Mutational analysis of a nanobody designed against a bacterial DUF4258 domain-containing protein

The target was a DUF4258 domain-containing protein from bacteria.

Target sequence: MEGTKYFRDMLEERGINPSWVERAITTPEKVEDHDDGTRHFLRRIEEHENRWLRVVVNMRSQPNKAVTAFFDRRMRDKK

Starting nanobody (VHH), numbered sequentially: EVQLVESGGGTVQPGGSLRLSCEVSGTDVGTSAVGWDRQAPGKQRELVATILSDGGEYYADSVKGRFAISRDKDKNTVYLEMNNLKPEDTAVYYCDVLYWDDDDLVFFRSWGQGTQVTVSS

Co-folded model of the target and the binder:
């Protein structure tokens, strides 16, 4: 397949363990519903210096698909 | 195509027990993260219990010690054993699965009516 960027490839590029994403979606510390139809799942990842992982899921697609994940530095001062 | 079929709900007295079942097709429950959530009238949906793909289990504080999640790989079925049921456990229960479809991570929740659990005298 040509240059399509898949969610798994994004995780690898960013050094994000897929198990961290699972944990964030299933046991989030914070959840945000956004106007663009996405739900953001946030969880600190103990193995990664307790940094906040944000996982974005498209809630309008059937089935719902993860869109992106990244460590959100804007959350650095929150507990 | 993933499909989820929930069953096992009903009406019980406080202190009673129920076992919910979720038959899964289209993905392997043994390699997925699977779980249950619930929604009571007028309240937000809450996570109840989850088994992660690596076998780790999570329970909401409100059900810890009373509920047990499990899966049967041979039947591709997820269970929720509910013991010492309380009126606050009254809700519609939904099962969910989080799985890889090739390189996409998919969160599939039941579209049906769920399964109603009612705890009343």
């Amino acid at each position: 397949m040509e240059g399509t960027k898949y969610f798994r490839d994004m995780l690898e590029e960013r050094g994000i363990n897929p198990s961290w994403v699972e944990r964030a979606i299933t046991t989030p510390e914070k959840v945000e519903d956004h106007d663009d139809g996405t739900r953001h799942f946030l969880r600190r990842i103990e193995e990664h210096e307790n940094r906040w992982l944000r996982v974005v899921v498209n809630m309008r697609s059937q089935p719902n698909k993860a869109v992106t994940a990244f460590f959100d530095r804007r959350m650095r001062d929150k507990k | 195509e993933v499909q989820l079929v929930e069953s096992g709900g009903g009406t019980v007295q406080p202190g009673g027990s129920l076992r919910l079942s979720c038959e899964v097709s289209g993905t392997d429950v043994g390699t997925s993260a699977v779980g249950w959530d619930r929604q009571a009238p007028g309240k937000q949906r809450e996570l109840v219990a989850t088994i992660l793909s690596d076998g780790g289990e999570y329970y909401a504080d409100s059900v810890k010690g009373r509920f047990a999640i499990s899966r049967d790989k041979d039947k591709n079925t997820v269970y929720l054993e509910m013991n010492n049921l309380k009126p606050e456990d009254t809700a519609v229960y939904y099962c969910d699965v989080l799985y890889w479809d090739d390189d996409d991570l998919v969160f599939f929740r039941s579209w049906g009516q769920g399964t109603q659990v009612t705890v009343s005298s």

All structures and outcomes described here were computed predictions rather than measurements.

Round 1. Tyrosine was introduced in place of Ala33, a binder CDR1 residue that rested against target Glu22. As far as predicted binding went, the mutation was detrimental, and the starting design remained the baseline. The tyrosine hydrogen-bonded to Glu22 and reached target Thr26, but binder Ser53 lost its backbone hydrogen bond to Glu22. The large ring may have disturbed the neighbouring loop's fit.

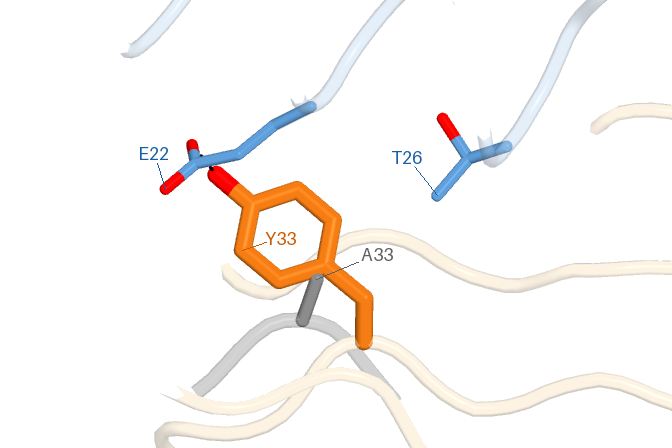
Tyrosine (orange) in place of Ala33 (gray), with target Glu22 and Thr26 in blue. These views use one predicted model apiece and draw its polar contacts as dashes; the description keeps to bonds found in a majority of the models.

Round 2. Lysine was placed in CDR2 instead of Leu52, which grazed target Glu22 and Thr26. Adding this mutation was expected to leave binding about the same, and it was not retained. The lysine only brushed those residues and target Thr27, forming no salt bridge with Glu22, which may explain why its charge brought no benefit.

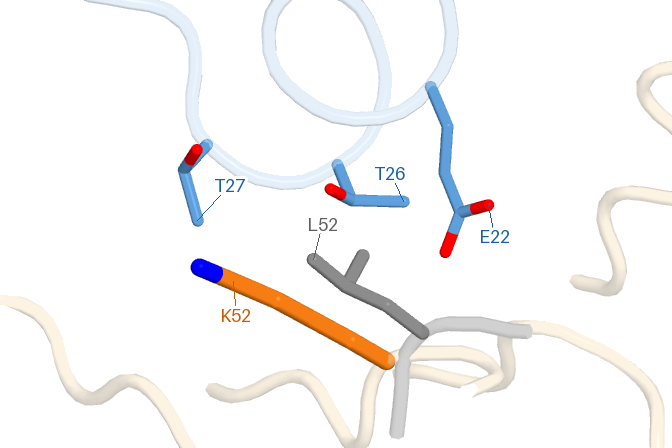
Lysine in place of Leu52, with target Glu22, Thr26 and Thr27.

Round 3. Glycine was introduced in place of Leu105 in CDR3. The leucine lay against target Phe7, Val21 and Ala66 and shared a backbone hydrogen bond with Ala66. With the mutation applied, predicted binding rose sharply, and the variant became the baseline. The pose shifted: Gly105 bonded backbone to backbone with target Arg8, and binder Val106 settled against target Phe7, Lys65 and Ala66. Some packing was lost, including that of binder Trp100 on target Leu11. Glycine's flexibility and lack of a side chain probably let the loop lie along the target in a more favorable register.

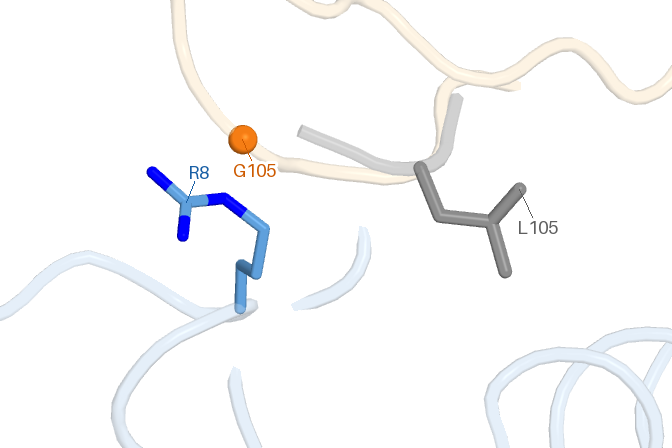
Glycine in place of Leu105, with target Arg8 and the previous binder overlaid on the new pose.

Round 4. Isoleucine was tested in place of Leu98, a CDR3 residue seated on Glu22, Ile25 and Thr26 of a target helix. The variant's predicted affinity sank far below the baseline, and it was discarded. Isoleucine kept Ile25 and Thr26 but lost Glu22, while binder Trp111 lost a hydrogen bond to target Asn64. Because the two side chains are isomers, shape probably mattered more than hydrophobicity alone.

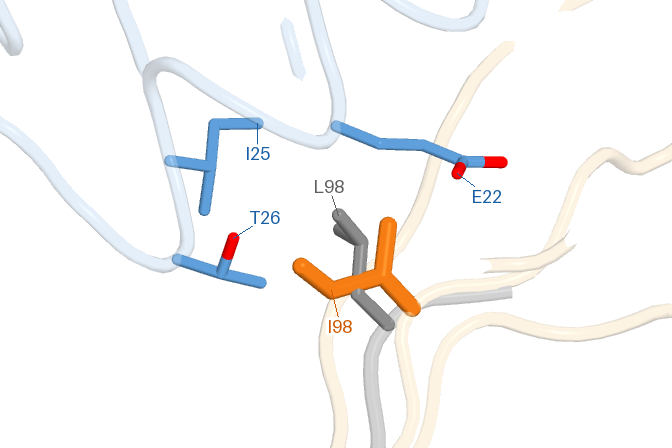
Isoleucine in place of Leu98, with target Glu22, Ile25 and Thr26.

Round 5. Serine was introduced in place of Phe108, whose ring extended from CDR3 onto target Pro63 and Lys65. Against the baseline, this variant was modelled as the weaker binder and was dropped. Serine touched only Pro63. Despite new packing elsewhere in CDR3, binder Gly105 lost its bond to target Arg8, and binder Val106 left target Phe7 and Ala66. The ring may therefore have helped position the adjoining loop.

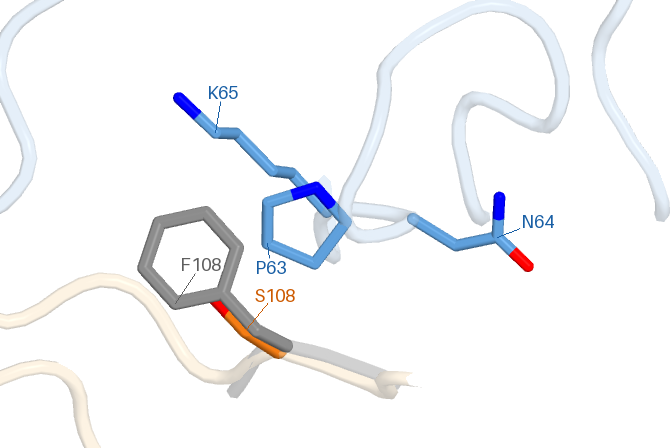
Serine in place of Phe108, with target Pro63, Asn64 and Lys65.

Round 6. Threonine was tested in place of Val106, the CDR3 residue contacting target Phe7, Lys65 and Ala66. The model indicated improved binding, and the variant became the baseline. Threonine stayed against Phe7 and Lys65 and hydrogen-bonded to the backbone of Ala66. Being close to valine in shape, it probably preserved the fit while offering a hydroxyl to the target strand.

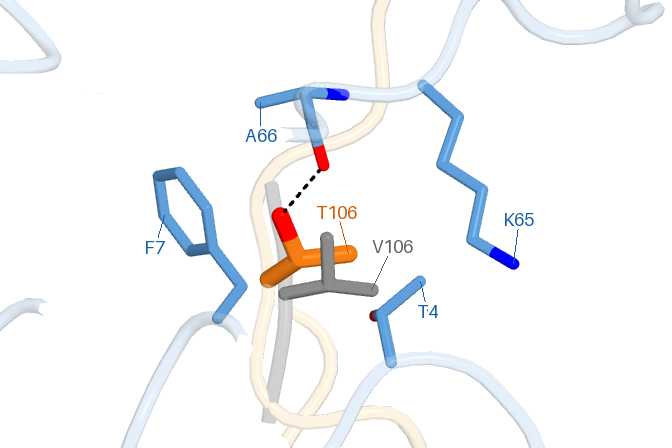
Threonine in place of Val106, with target Thr4, Phe7, Lys65 and Ala66.

Round 7. Tryptophan was introduced in place of Arg109 in CDR3, which touched target Ile25 and paired its backbone with that of target Asn64. For predicted binding the mutation was detrimental, and arginine was kept. Tryptophan preserved both interactions and also reached target Phe41, so the contacts did not explain the decline.

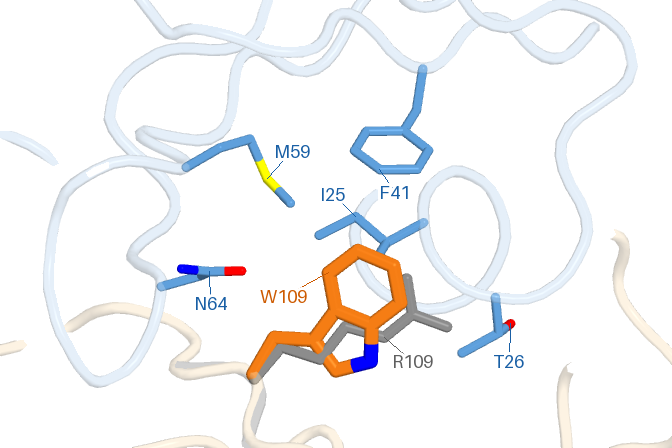
Tryptophan in place of Arg109, with target Ile25, Phe41 and Asn64.

Round 8. Tyrosine was tested in place of Ser53 in CDR2, which hydrogen-bonded to target Glu22 through both backbone and side chain. Adding it was expected to make binding much weaker, and the baseline stood. Only the backbone bond survived. Serine's short side chain probably held a hydroxyl beside the carboxylate, whereas tyrosine carried its own too far away.

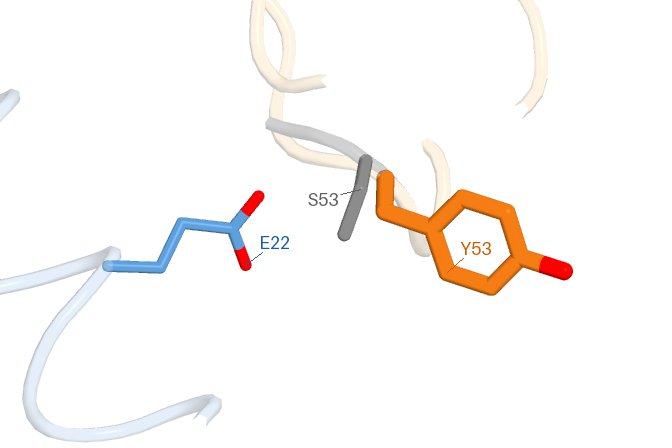
Tyrosine in place of Ser53, with target Glu22.

Round 9. Glutamine was introduced in place of binder Thr106, which contacted target Phe7 and Lys65 and bonded to the Ala66 backbone. With this mutation, computed binding went down, so threonine stayed. Glutamine kept these interactions and added packing against Ala66, but binder Asp102 lost its salt bridge with target Arg8. The longer side chain may have displaced the loop.

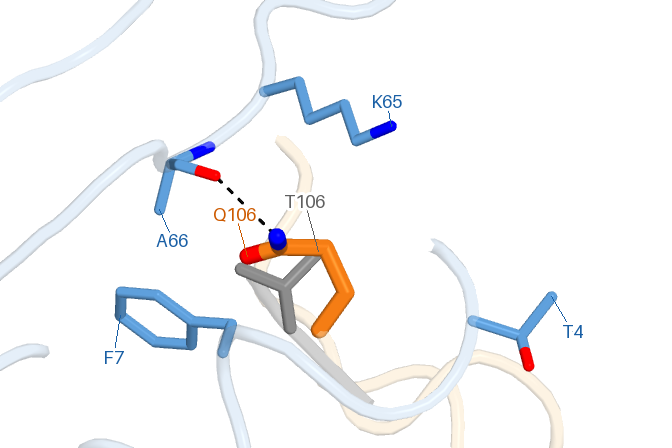
Glutamine in place of Thr106, with target Thr4, Phe7, Lys65 and Ala66.

Round 10. Leucine was tested in place of binder Phe108, which lay on target Pro63 and Lys65. The variant's modelled affinity fell below the baseline, and it was set aside. Leucine touched both residues, yet the backbone bond between binder Gly105 and target Arg8 disappeared, as it had with serine. A smaller aliphatic group apparently supported the loop less well than the ring.

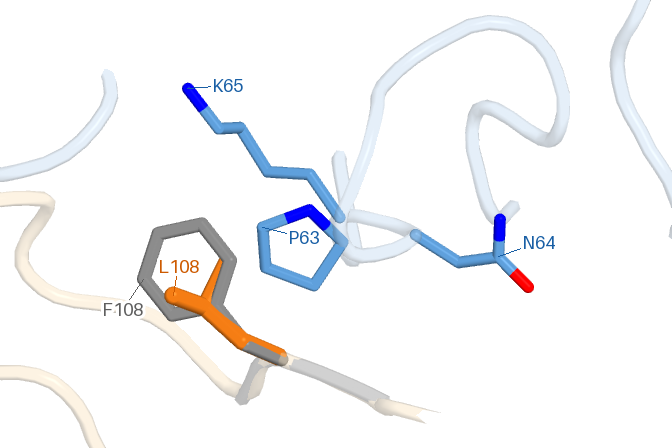
Leucine in place of Phe108, with target Pro63, Asn64 and Lys65.

Round 11. Asparagine was introduced in place of Thr50, a CDR2 residue in marginal contact with target Thr26 and Thr27. Relative to the baseline, the variant was predicted to be about as good a binder and was not adopted. Asparagine hydrogen-bonded to Thr27 and to the Thr26 backbone. The cost of removing water from these polar groups may have offset the new bonds.

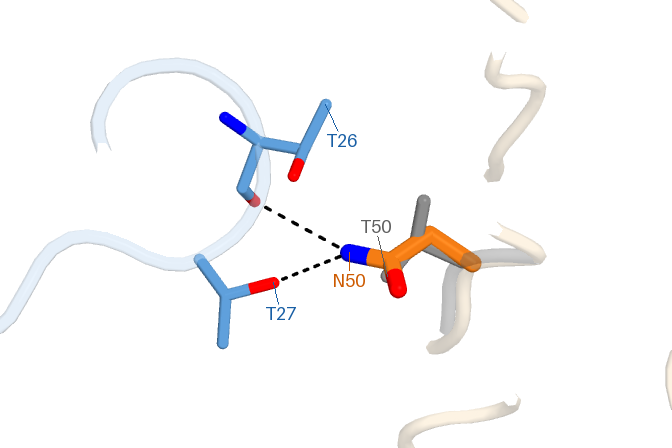
Asparagine in place of Thr50, with target Thr26 and Thr27.

Round 12. Tyrosine was tested in place of binder Leu98, which contacted target Glu22, Ile25 and Thr26. The model indicated severely impaired binding, and leucine was retained. Like isoleucine, tyrosine kept Ile25 and Thr26 but lost Glu22. Although some contacts formed elsewhere, binder Asp102 lost its hydrogen bond and salt bridge to target Arg8, and binder Thr106 left target Phe7. A poor fit on the helix probably spread along CDR3.

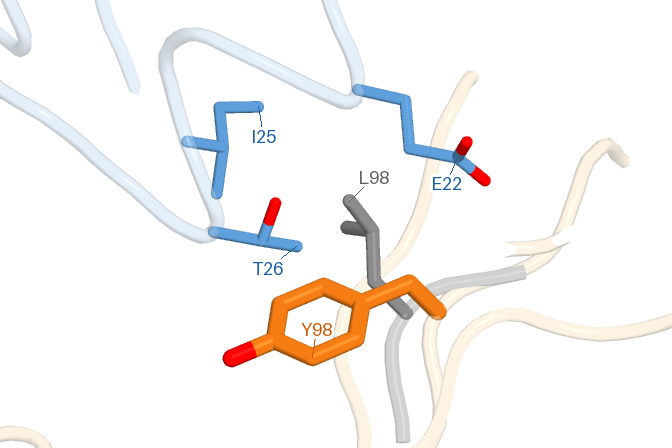
Tyrosine in place of Leu98, with target Glu22, Ile25 and Thr26.

Round 13. Glutamate was introduced in place of binder Phe108, the ring resting on target Pro63 and Lys65. In terms of predicted binding, the mutation was strongly detrimental and was rejected. Glutamate touched both residues, but it was binder Asp104 that gained a salt bridge with Lys65. Binder Thr106 lost contact with Lys65, and binder Asp102 lost its backbone bond to target Arg8. The site appeared to favor an aromatic surface over a charge, despite the nearby lysine.

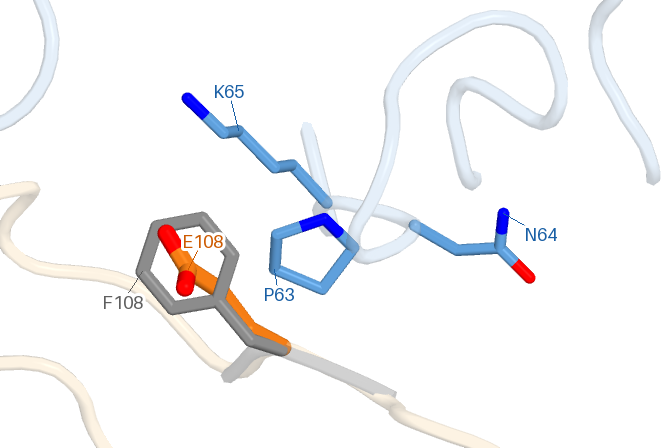
Glutamate in place of Phe108, with target Pro63, Asn64 and Lys65.

Round 14. Glutamate was tested in place of Asp104, a CDR3 residue that skimmed target Thr4 and Lys5. Adding it was expected to make little difference to binding, and aspartate stayed. The longer side chain formed a salt bridge with target Lys65, perhaps too exposed to water to contribute much.

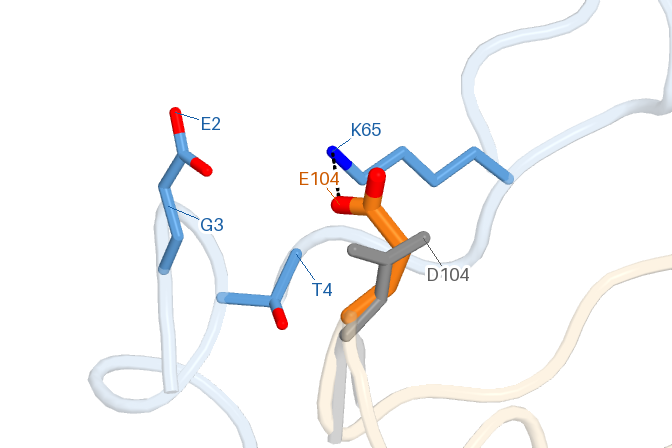
Glutamate in place of Asp104, with target Glu2, Gly3, Thr4 and Lys65.

Round 15. Leucine was introduced in place of binder Arg109, which leaned on target Ile25 and bonded to the Asn64 backbone. When the mutation was applied, predicted binding went down, and the baseline was unchanged. Leucine kept the backbone bond but lost Ile25. Since tryptophan had kept that contact and also fared worse, arginine's charge or flexible length may have mattered.

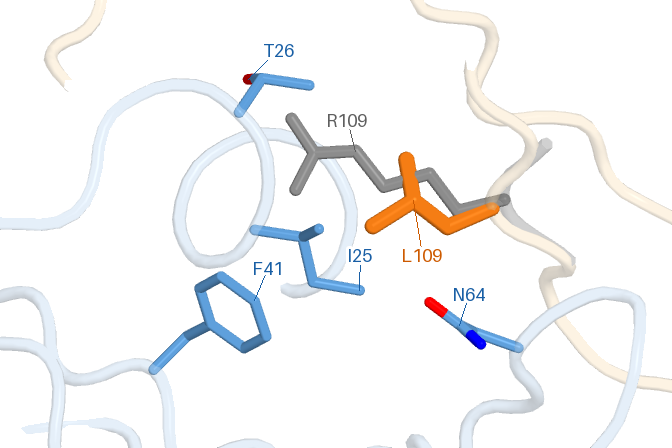
Leucine in place of Arg109, with target Ile25, Thr26, Phe41 and Asn64.

Round 16. Isoleucine was again tested in place of binder Leu98, now with Thr106 present; the leucine still contacted target Glu22, Ile25 and Thr26. The variant's computed affinity dropped far below the baseline, and it was discarded. The Glu22 contact was lost once more, and a new hydrogen bond from binder Arg109 to the Ile25 backbone did not compensate. Branching nearer the backbone probably suited this helix poorly in either background.

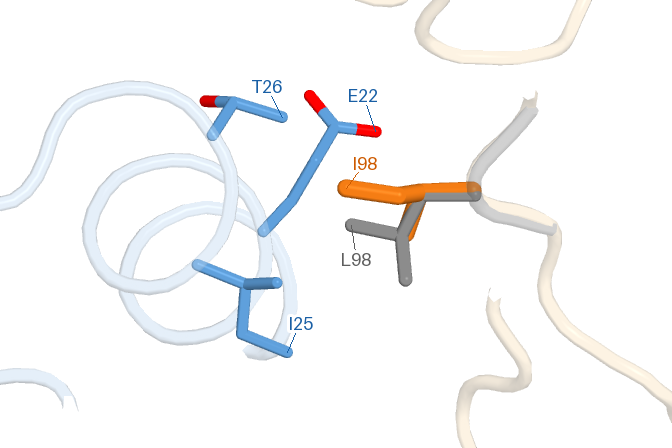
Isoleucine in place of Leu98 in the Thr106 binder, with target Glu22, Ile25 and Thr26.

The best design was that of round 6, with glycine in place of Leu105 and threonine in place of Val106. It was predicted to bind far better than the starting nanobody, and its interface was modelled with confidence.

Final sequence: EVQLVESGGGTVQPGGSLRLSCEVSGTDVGTSAVGWDRQAPGKQRELVATILSDGGEYYADSVKGRFAISRDKDKNTVYLEMNNLKPEDTAVYYCDVLYWDDDDGTFFRSWGQGTQVTVSS

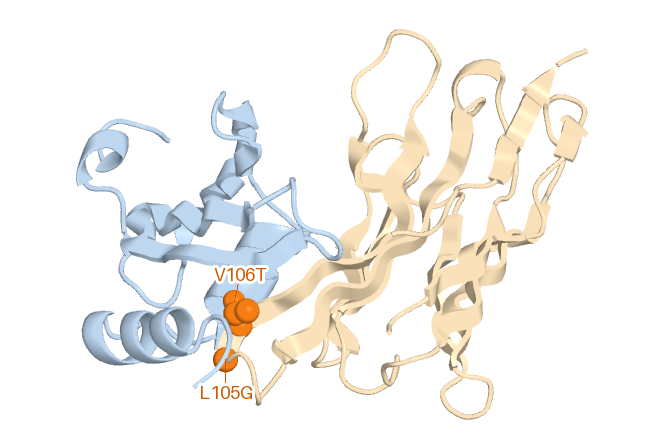
The final complex, with the target in pale blue, the binder in pale orange and the side chains that differ from the start as orange spheres.

Overall, the predictions favored a CDR3 whose backbone bonded to target Arg8, Ala66 and Asn64 through binder positions 105, 107 and 109, respectively. This stretch did best with flexible glycine at 105, compact, hydroxyl-bearing threonine at 106, aromatic phenylalanine at 108 and arginine at 109. Binder Trp100, Asp102 and Phe107 also made contacts but were never varied. At the target helix bearing Glu22, the predictions favored leucine at binder position 98 and a small hydrogen-bond donor, serine, at 53. They disfavored tyrosine at 33, 53 or 98, isoleucine at 98, a longer side chain at 106, and every replacement tried at 108 and 109. Added charge or polar contacts at binder positions 50, 52 and 104 brought no clear predicted gain.